Minibinder substitutions against a bacterial methylated-DNA--[protein]-cysteine S-methyltransferase

The starting design was an 89-residue minibinder that laid two helices against a bacterial methylated-DNA--[protein]-cysteine S-methyltransferase, a DNA repair protein. All structures and binding changes described here were computed, and none was measured.

Target sequence: MIRLDLCTEFQQKVLRTEHGIPRGHVSTYQRIAGYLGKPLGARAVGSALANNPFPLIIPCHRAIRSDRTLGGYQGGVGMKRALLEMESISFDDSGRVAAADFFY

Starting binder: QNISKETREMVKEHLSIIKELVEFIAAKGSLSKKLGKNIHRAIKKDLNILSDEFDELIEEIKEDLAAFFNEGDYEAAERFLRKIRKAIQ

Computed backbone of the complex, before any changes:
Amino acid sequence: MIRLDLCTEFQQKVLRTEHGIPRGHVSTYQRIAGYLGKPLGARAVGSALANNPFPLIIPCHRAIRSDRTLGGYQGGVGMKRALLEMESISFDDSGRVAAADFFY
Amino acid sequence: QNISKETREMVKEHLSIIKELVEFIAAKGSLSKKLGKNIHRAIKKDLNILSDEFDELIEEIKEDLAAFFNEGDYEAAERFLRKIRKAIQ
Repeated sequence: MIRLDLCTEFQQKVLRTEHGIPRGHVSTYQRIAGYLGKPLGARAVGSALANNPFPLIIPCHRAIRSDRTLGGYQGGVGMKRALLEMESISFDDSGRVAAADFFY
Repeated sequence: QNISKETREMVKEHLSIIKELVEFIAAKGSLSKKLGKNIHRAIKKDLNILSDEFDELIEEIKEDLAAFFNEGDYEAAERFLRKIRKAIQ
């Protein structure tokens, strides 16, 4: 289905895990890293998502930082926010995601 | 029909995501130049990766998307949405 052959093995695992986040939910780089058995790997997860060759079809916008800031996105932070707002995710006055719970 | 079922479904999935984004942005009624350029650039990356099995449709919508996101042409957004709805039904 998705052309994952353009990705490293680690990136493929990260992309599949992030793809499992349902629409309208978010997770964090840290929780994705923990789910993959790499509890110190949050930075590596963020890098793998930032280098995603399919920025719209694989929903990389649903992974954020643990402090509820957006982190990076290939289309820019403004696009990441627009994608999250499209999915009815709220933001507080400081621009942080206001979701009640994180997926994973 | 020279394309696999899997490739066709992948292309429809890409187009559906772009459709939702265009619908959302058009409904807001305002779009900054910076946000428009960034969204257009990301859409072009996705479209350039798609196989050329849908080349005619993809070329038709690129012009509409550029007009909407770069020039604020909401009639182009409506033309894009009409073409996409037909293609993904």

Binder helix 1 ran from target Ile57 to Leu83, Glu85 and Met86, with salt bridges from binder Glu20 to target Arg23 and from binder Lys28 to target Glu85. Helix 2 covered the target loops at Phe54–Leu56 and Gln74–Gly75 and the helical Gly78 and Met79. Each mutant was compared with the parent sequence, meaning the best design up to that point.

1. In the predictions, phenylalanine in place of binder Glu13, with valine in place of Ile43, appeared to compromise binding. Glu13 on helix 1 had rested on target Ile57, and Ile43 on helix 2 had met target Leu56. The mutant could not be placed reliably, so neither substitution could be singled out. Both were dropped.

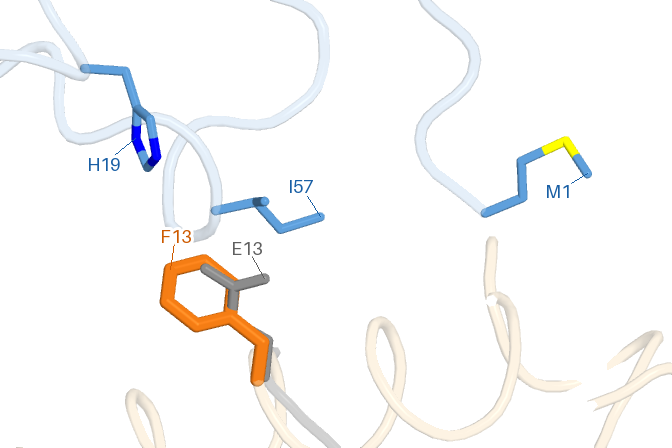
Phenylalanine in place of binder Glu13 near target Met1, His19 and Ile57, with the old side chain gray, the new one orange and target residues blue. Here and below, any dashes link polar atoms that lie close in one sampled model; the description keeps to bonds found in a majority of the models.

2. With glutamate in place of binder Thr7, histidine in place of Phe24 and tyrosine in place of Lys45, the binder was predicted to bind more avidly. On helix 1, Glu7 grazed target Met1, and His24 kept the old ring's contacts with target Glu85 and Met86. On helix 2, Tyr45 traded a hydrogen bond to target Gln74 for packing against Pro53 and Pro55, a surface suited to aromatic rings. All three entered the parent sequence, their separate contributions unknown.

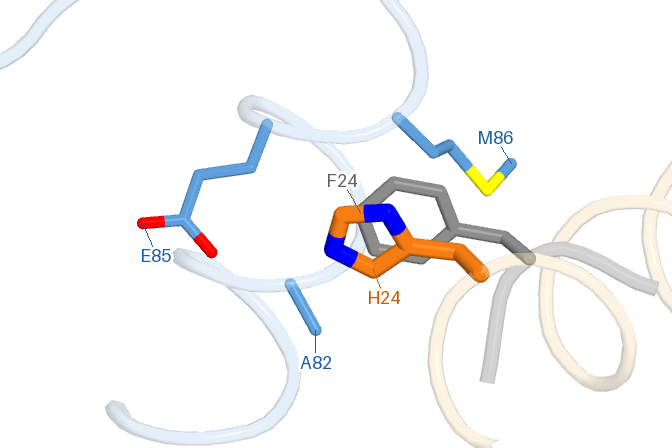
Histidine in place of binder Phe24, with target Ala82, Glu85 and Met86.

3. Valine in place of binder Leu50 probably gave tighter binding in the model and was kept. This loop residue had only brushed target Ile57, and valine made no lasting contact. Elsewhere, binder Leu35 left target Gly78, Leu21 and Leu35 gained contact with target Met79, and binder Asn38 hydrogen-bonded to the target Gly75 backbone. The smaller residue may have let the binder settle differently.

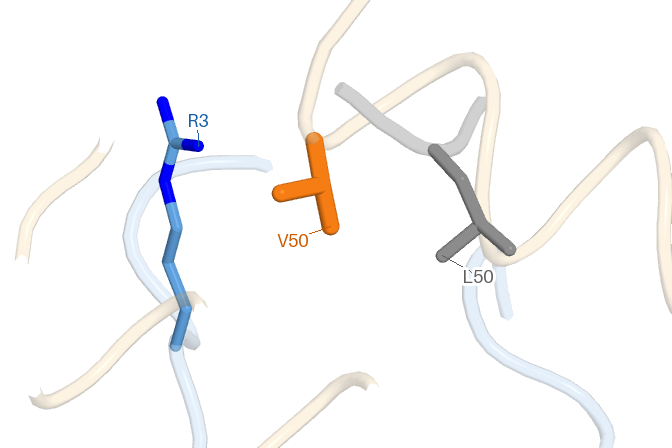
Valine in place of binder Leu50 near target Arg3, with the old binder laid onto the new pose.

4. As computed, valine in place of binder Leu21 appeared to compromise binding severely and was rejected. From helix 1, leucine had reached a hydrophobic patch of target Met79, Ala82, Leu83 and Met86. No dependable pose remained, perhaps because valine was too short to fill that patch.

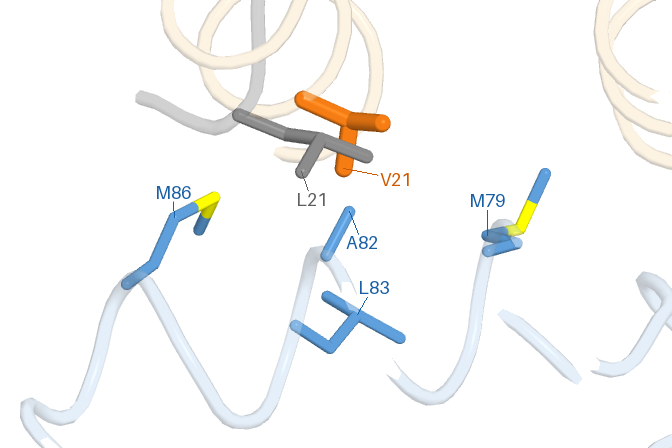
Valine in place of binder Leu21, with target Met79, Ala82, Leu83 and Met86.

5. With methionine in place of binder Leu21 and isoleucine in place of Arg41, the binder was expected to bind less avidly. Met21 retained target Met79, Ala82 and Leu83 but lost Met86, although binder Ile25 picked up Ala82. Position 41 on helix 2 held no stable contact either way. A poorer fit at 21 was plausible but unproven, and the pair was discarded.

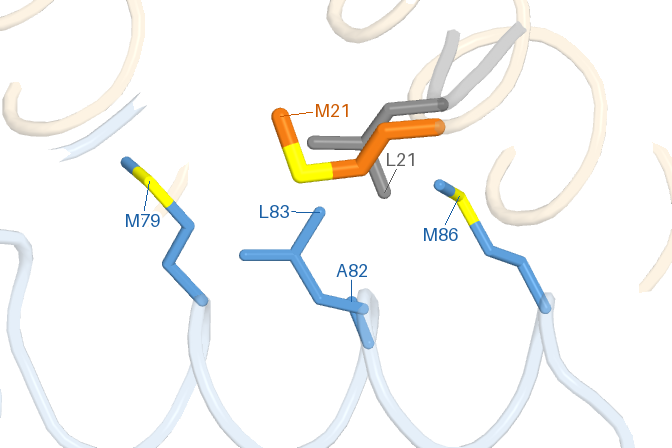
Methionine in place of binder Leu21, with target Met79, Ala82, Leu83 and Met86.

6. Lysine in place of binder Tyr45 was flagged by the model as probably far looser than the parent sequence. Tyrosine had by then only skimmed target Pro53 and Pro55, yet restoring the original lysine left no credible pose. Such light contacts did not explain so large a loss. Tyrosine stayed.

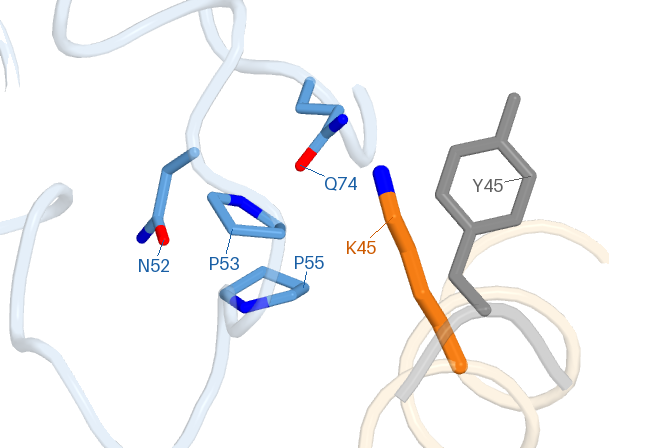
Lysine in place of binder Tyr45, with target Asn52, Pro53, Pro55 and Gln74.

7. In the predictions, isoleucine in place of binder Ala42 appeared to boost binding and was carried forward. Alanine on helix 2 had touched target Leu56, whereas isoleucine reached Pro55, Leu56, Gln74, Gly75 and Met79, apparently filling a largely nonpolar gap between the target loops. Binder Arg41 gained a hydrogen bond to the target Gln74 backbone, while binder Asp46 lost target Phe54 and Leu56, including a backbone hydrogen bond to the latter.

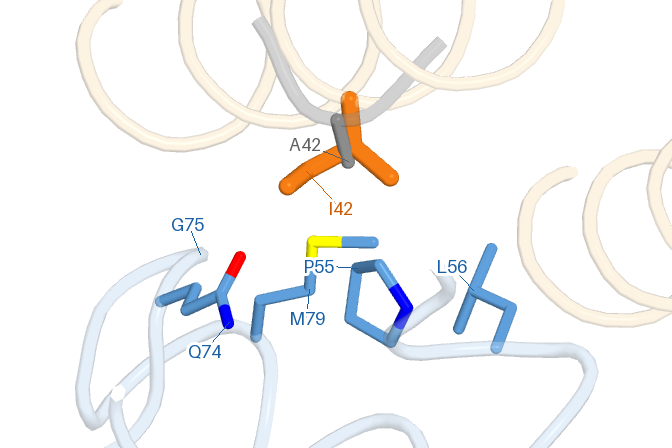
Isoleucine in place of binder Ala42, with target Pro55, Leu56, Gln74, Gly75 and Met79.

8. With arginine in place of binder Met10, the binder was expected to bind much as before. Methionine on helix 1 had lain against target Ile57, while arginine just reached target Ile2. The methionine contact therefore seemed dispensable, but the parent sequence stood.

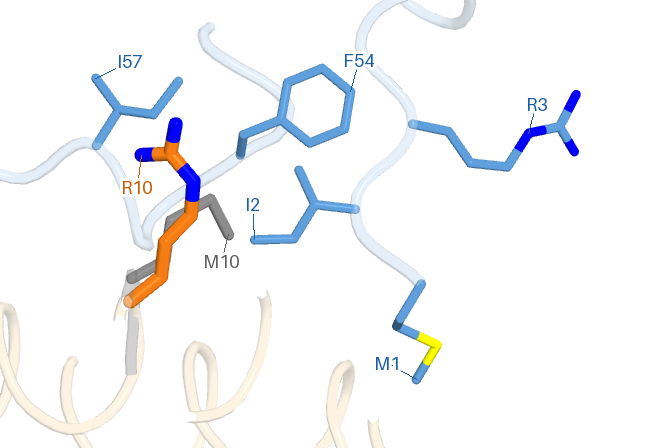
Arginine in place of binder Met10, with target Met1, Ile2, Arg3, Phe54 and Ile57.

9. Valine in place of binder Glu6, serine in place of Met10 and glutamine in place of Ile42 together probably loosened modelled binding and were not kept. On helix 1, Val6 lost a faint contact with target Met1, and Ser10 left target Ile57 to graze Ile2. Gln42 kept only target Gly75 and Met79. Binder Tyr45 gained a hydrogen bond to the target Pro53 backbone, but binder Asn38 lost its bond to Gly75. A polar amide may have suited the gap poorly, though that substitution was not isolated.

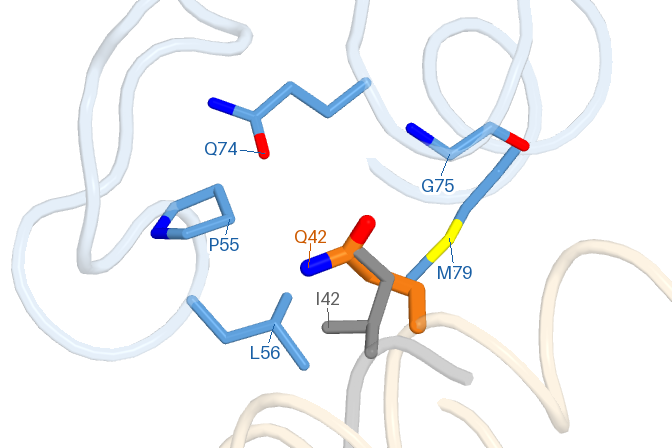
Glutamine in place of binder Ile42, with target Pro55, Leu56, Gln74, Gly75 and Met79.

10. As computed, glutamine in place of binder Ile18 appeared to compromise binding badly and was rejected. Isoleucine on helix 1 had sat against target Leu56, and the mutant found no convincing placement. The polar side chain may have disrupted that hydrophobic contact or the binder's own packing.

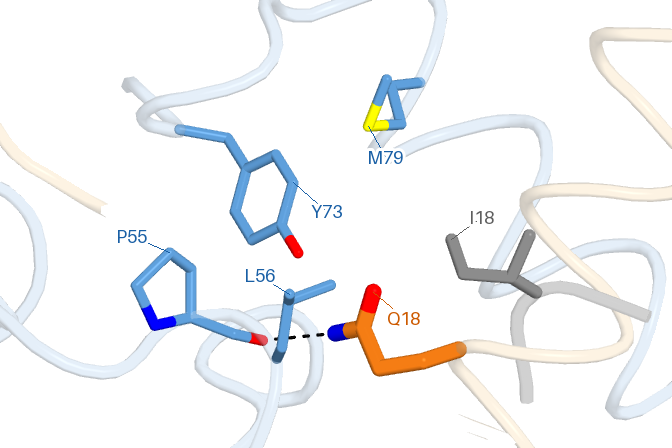
Glutamine in place of binder Ile18, with target Pro55, Leu56, Tyr73 and Met79.

11. With alanine in place of binder Leu21, the binder was predicted to bind far less avidly, so leucine stayed. As with valine, no reliable pose emerged. A methyl group presumably left the patch at target Met79, Ala82, Leu83 and Met86 underfilled.

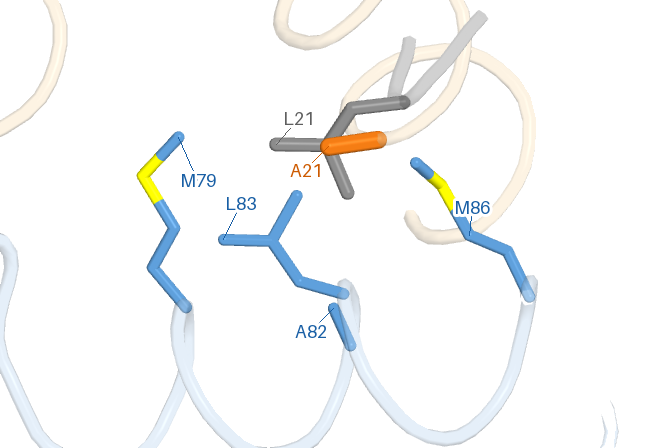
Alanine in place of binder Leu21, with target Met79, Ala82, Leu83 and Met86.

12. Arginine in place of binder Glu6 was probably indistinguishable from the parent sequence in predicted binding and was not adopted. Glutamate had scarcely reached target Met1, and arginine held no contact. Tolerance of a charge reversal suggested a peripheral position.

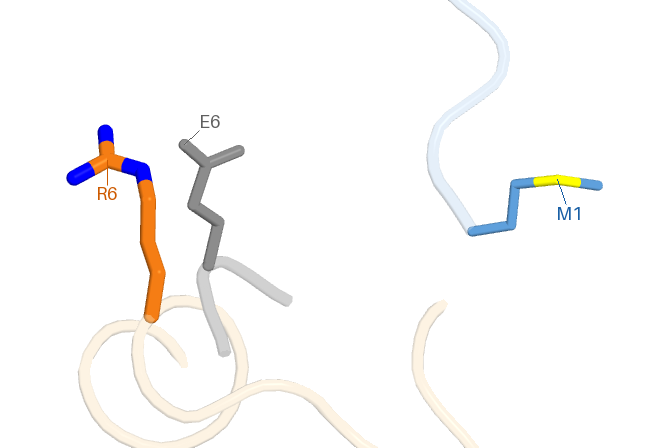
Arginine in place of binder Glu6, with target Met1.

13. In the predictions, histidine in place of binder Asn38, with valine in place of Ile42, appeared to weaken binding. His38 on helix 2 preserved both the packing and the backbone hydrogen bond at target Gly75. Val42 kept target Leu56 and Met79 but lost Pro55, Gln74 and Gly75, making its shorter reach the likelier cause. Neither was retained.

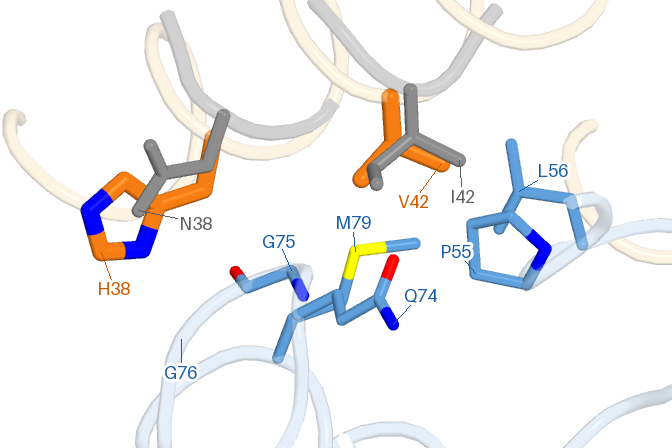
Valine in place of binder Ile42 and histidine in place of Asn38, with target Pro55, Leu56, Gln74, Gly75, Gly76 and Met79.

14. With tyrosine in place of binder Leu21, serine in place of Ile39 and valine in place of Ile43, the binder was expected to bind much less avidly. Leu21 had filled its hydrophobic patch and Ile39 on helix 2 had met target Met79, while Ile43 no longer held a target contact. Without a trustworthy pose, the loss could not be apportioned, and the mutant was dropped.

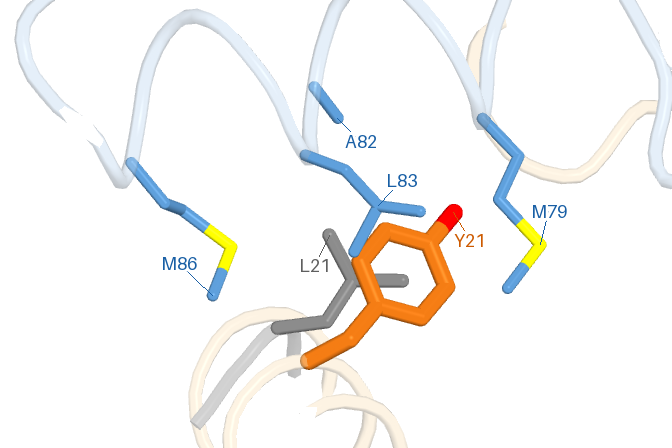
Tyrosine in place of binder Leu21, with target Met79, Ala82, Leu83 and Met86.

15. Glutamine in place of binder Glu20, with methionine in place of Ile42, was flagged by the model as probably far looser and was discarded. Neutral Gln20 lost the salt bridge to target Arg23 and only brushed that residue and Met86. Met42 remained well surrounded, exchanging target Gln74 for Tyr73. The lost charge pair was a likely cause, though methionine's flexibility could also have cost something.

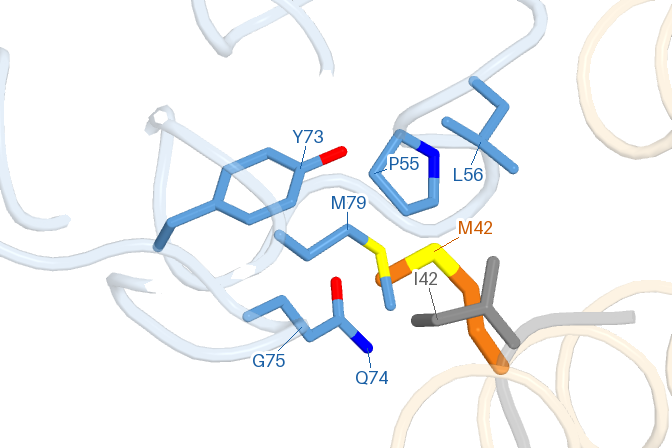
Methionine in place of binder Ile42, with target Pro55, Leu56, Tyr73, Gln74, Gly75 and Met79.

16. As computed, lysine in place of binder Tyr45, with serine in place of Asp46, appeared to boost binding, and both joined the parent sequence. Tyrosine had touched target Pro53, whereas lysine lay along Pro53 and Pro55 and hydrogen-bonded to Gln74. Position 46 moved from target Pro55 to Leu56. Binder Ile49 gained target Ile57, while binder Leu21 lost target Met79 and Ala82. The contrast with mutant 6 suggested that lysine depended on its neighbors, since both Ile42 and Ser46 were now present.

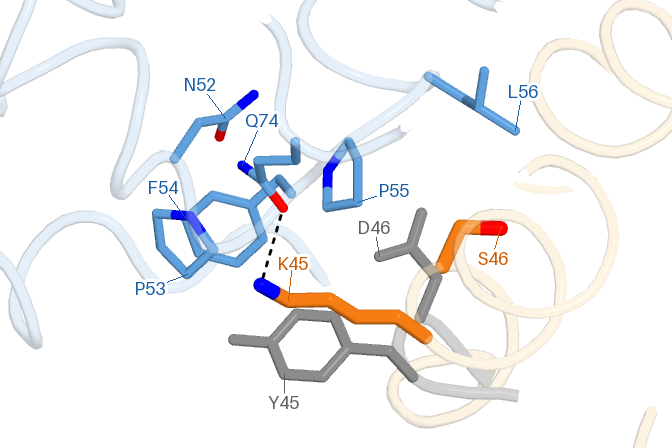
Lysine in place of binder Tyr45 and serine in place of Asp46, with target Asn52, Pro53, Phe54, Pro55, Leu56 and Gln74.

17. With tyrosine in place of binder Leu21, the binder was predicted to bind far less avidly, and leucine remained. Tyrosine kept target Leu83, exchanged Met86 for Leu56 and hydrogen-bonded to Glu87. However, binder His24 and Lys28 both lost target Glu85, breaking a salt bridge. The bulky ring may have displaced helix 1.

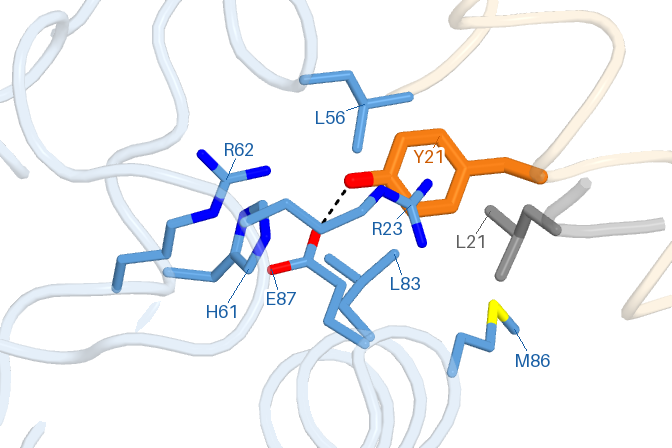
Tyrosine in place of binder Leu21, with target Arg23, Leu56, Leu83, Met86 and Glu87.

18. Serine in place of binder Ile39 probably made modelled binding much looser and was rejected. Serine still touched target Met79, and binder His24 and Ser46 gained contacts with target Ala82 and the Pro55 backbone, respectively. The contacts alone did not explain the loss, though a small polar residue may have covered the methionine poorly.

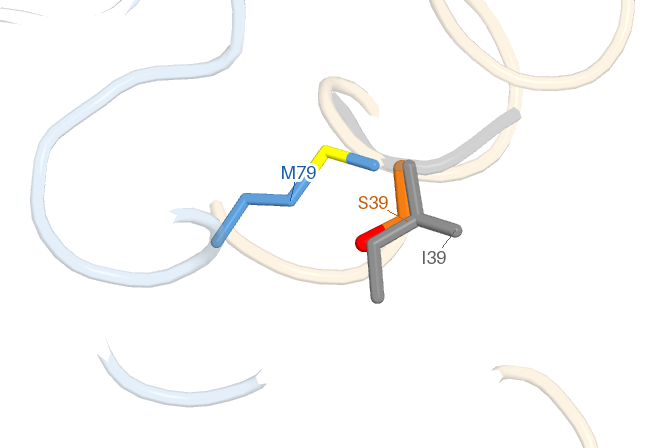
Serine in place of binder Ile39, with target Met79.

Mutant 16 was the best design overall, with a confidently modelled interface and predicted binding far better than at the start. It carried Glu7, His24, Ile42, Ser46 and Val50, and position 45 had returned to lysine.

Final binder: QNISKEEREMVKEHLSIIKELVEHIAAKGSLSKKLGKNIHRIIKKSLNIVSDEFDELIEEIKEDLAAFFNEGDYEAAERFLRKIRKAIQ

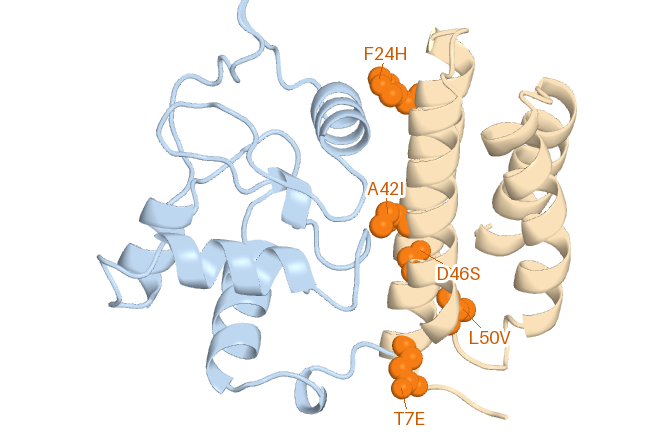
The whole final complex, with the target pale blue, the binder pale orange and side chains that differ from the start as orange spheres.

Against this target, the predictions favored well-fitted aliphatic side chains at the center of the interface: binder Leu21 against target Leu83 and Met86, Ile39 against Met79, Ile42 between the Pro55–Leu56 and Gln74–Gly75 loops, and isoleucine at 18. Around them, the favored design kept salt bridges from binder Glu20 to target Arg23 and from binder Lys28 to target Glu85. It also hydrogen-bonded to target Gln74 and Gly75 through binder Asn38, Arg41 and Lys45, with that lysine favored in the company of Ile42 and Ser46. Binder positions 6 and 10 tolerated arginine. The predictions argued against smaller or aromatic residues at 21 and polar ones at 18 or 39. Less firmly, because these came in combined mutants, they argued against methionine at 21, replacing Ile42 or removing the charge at 20.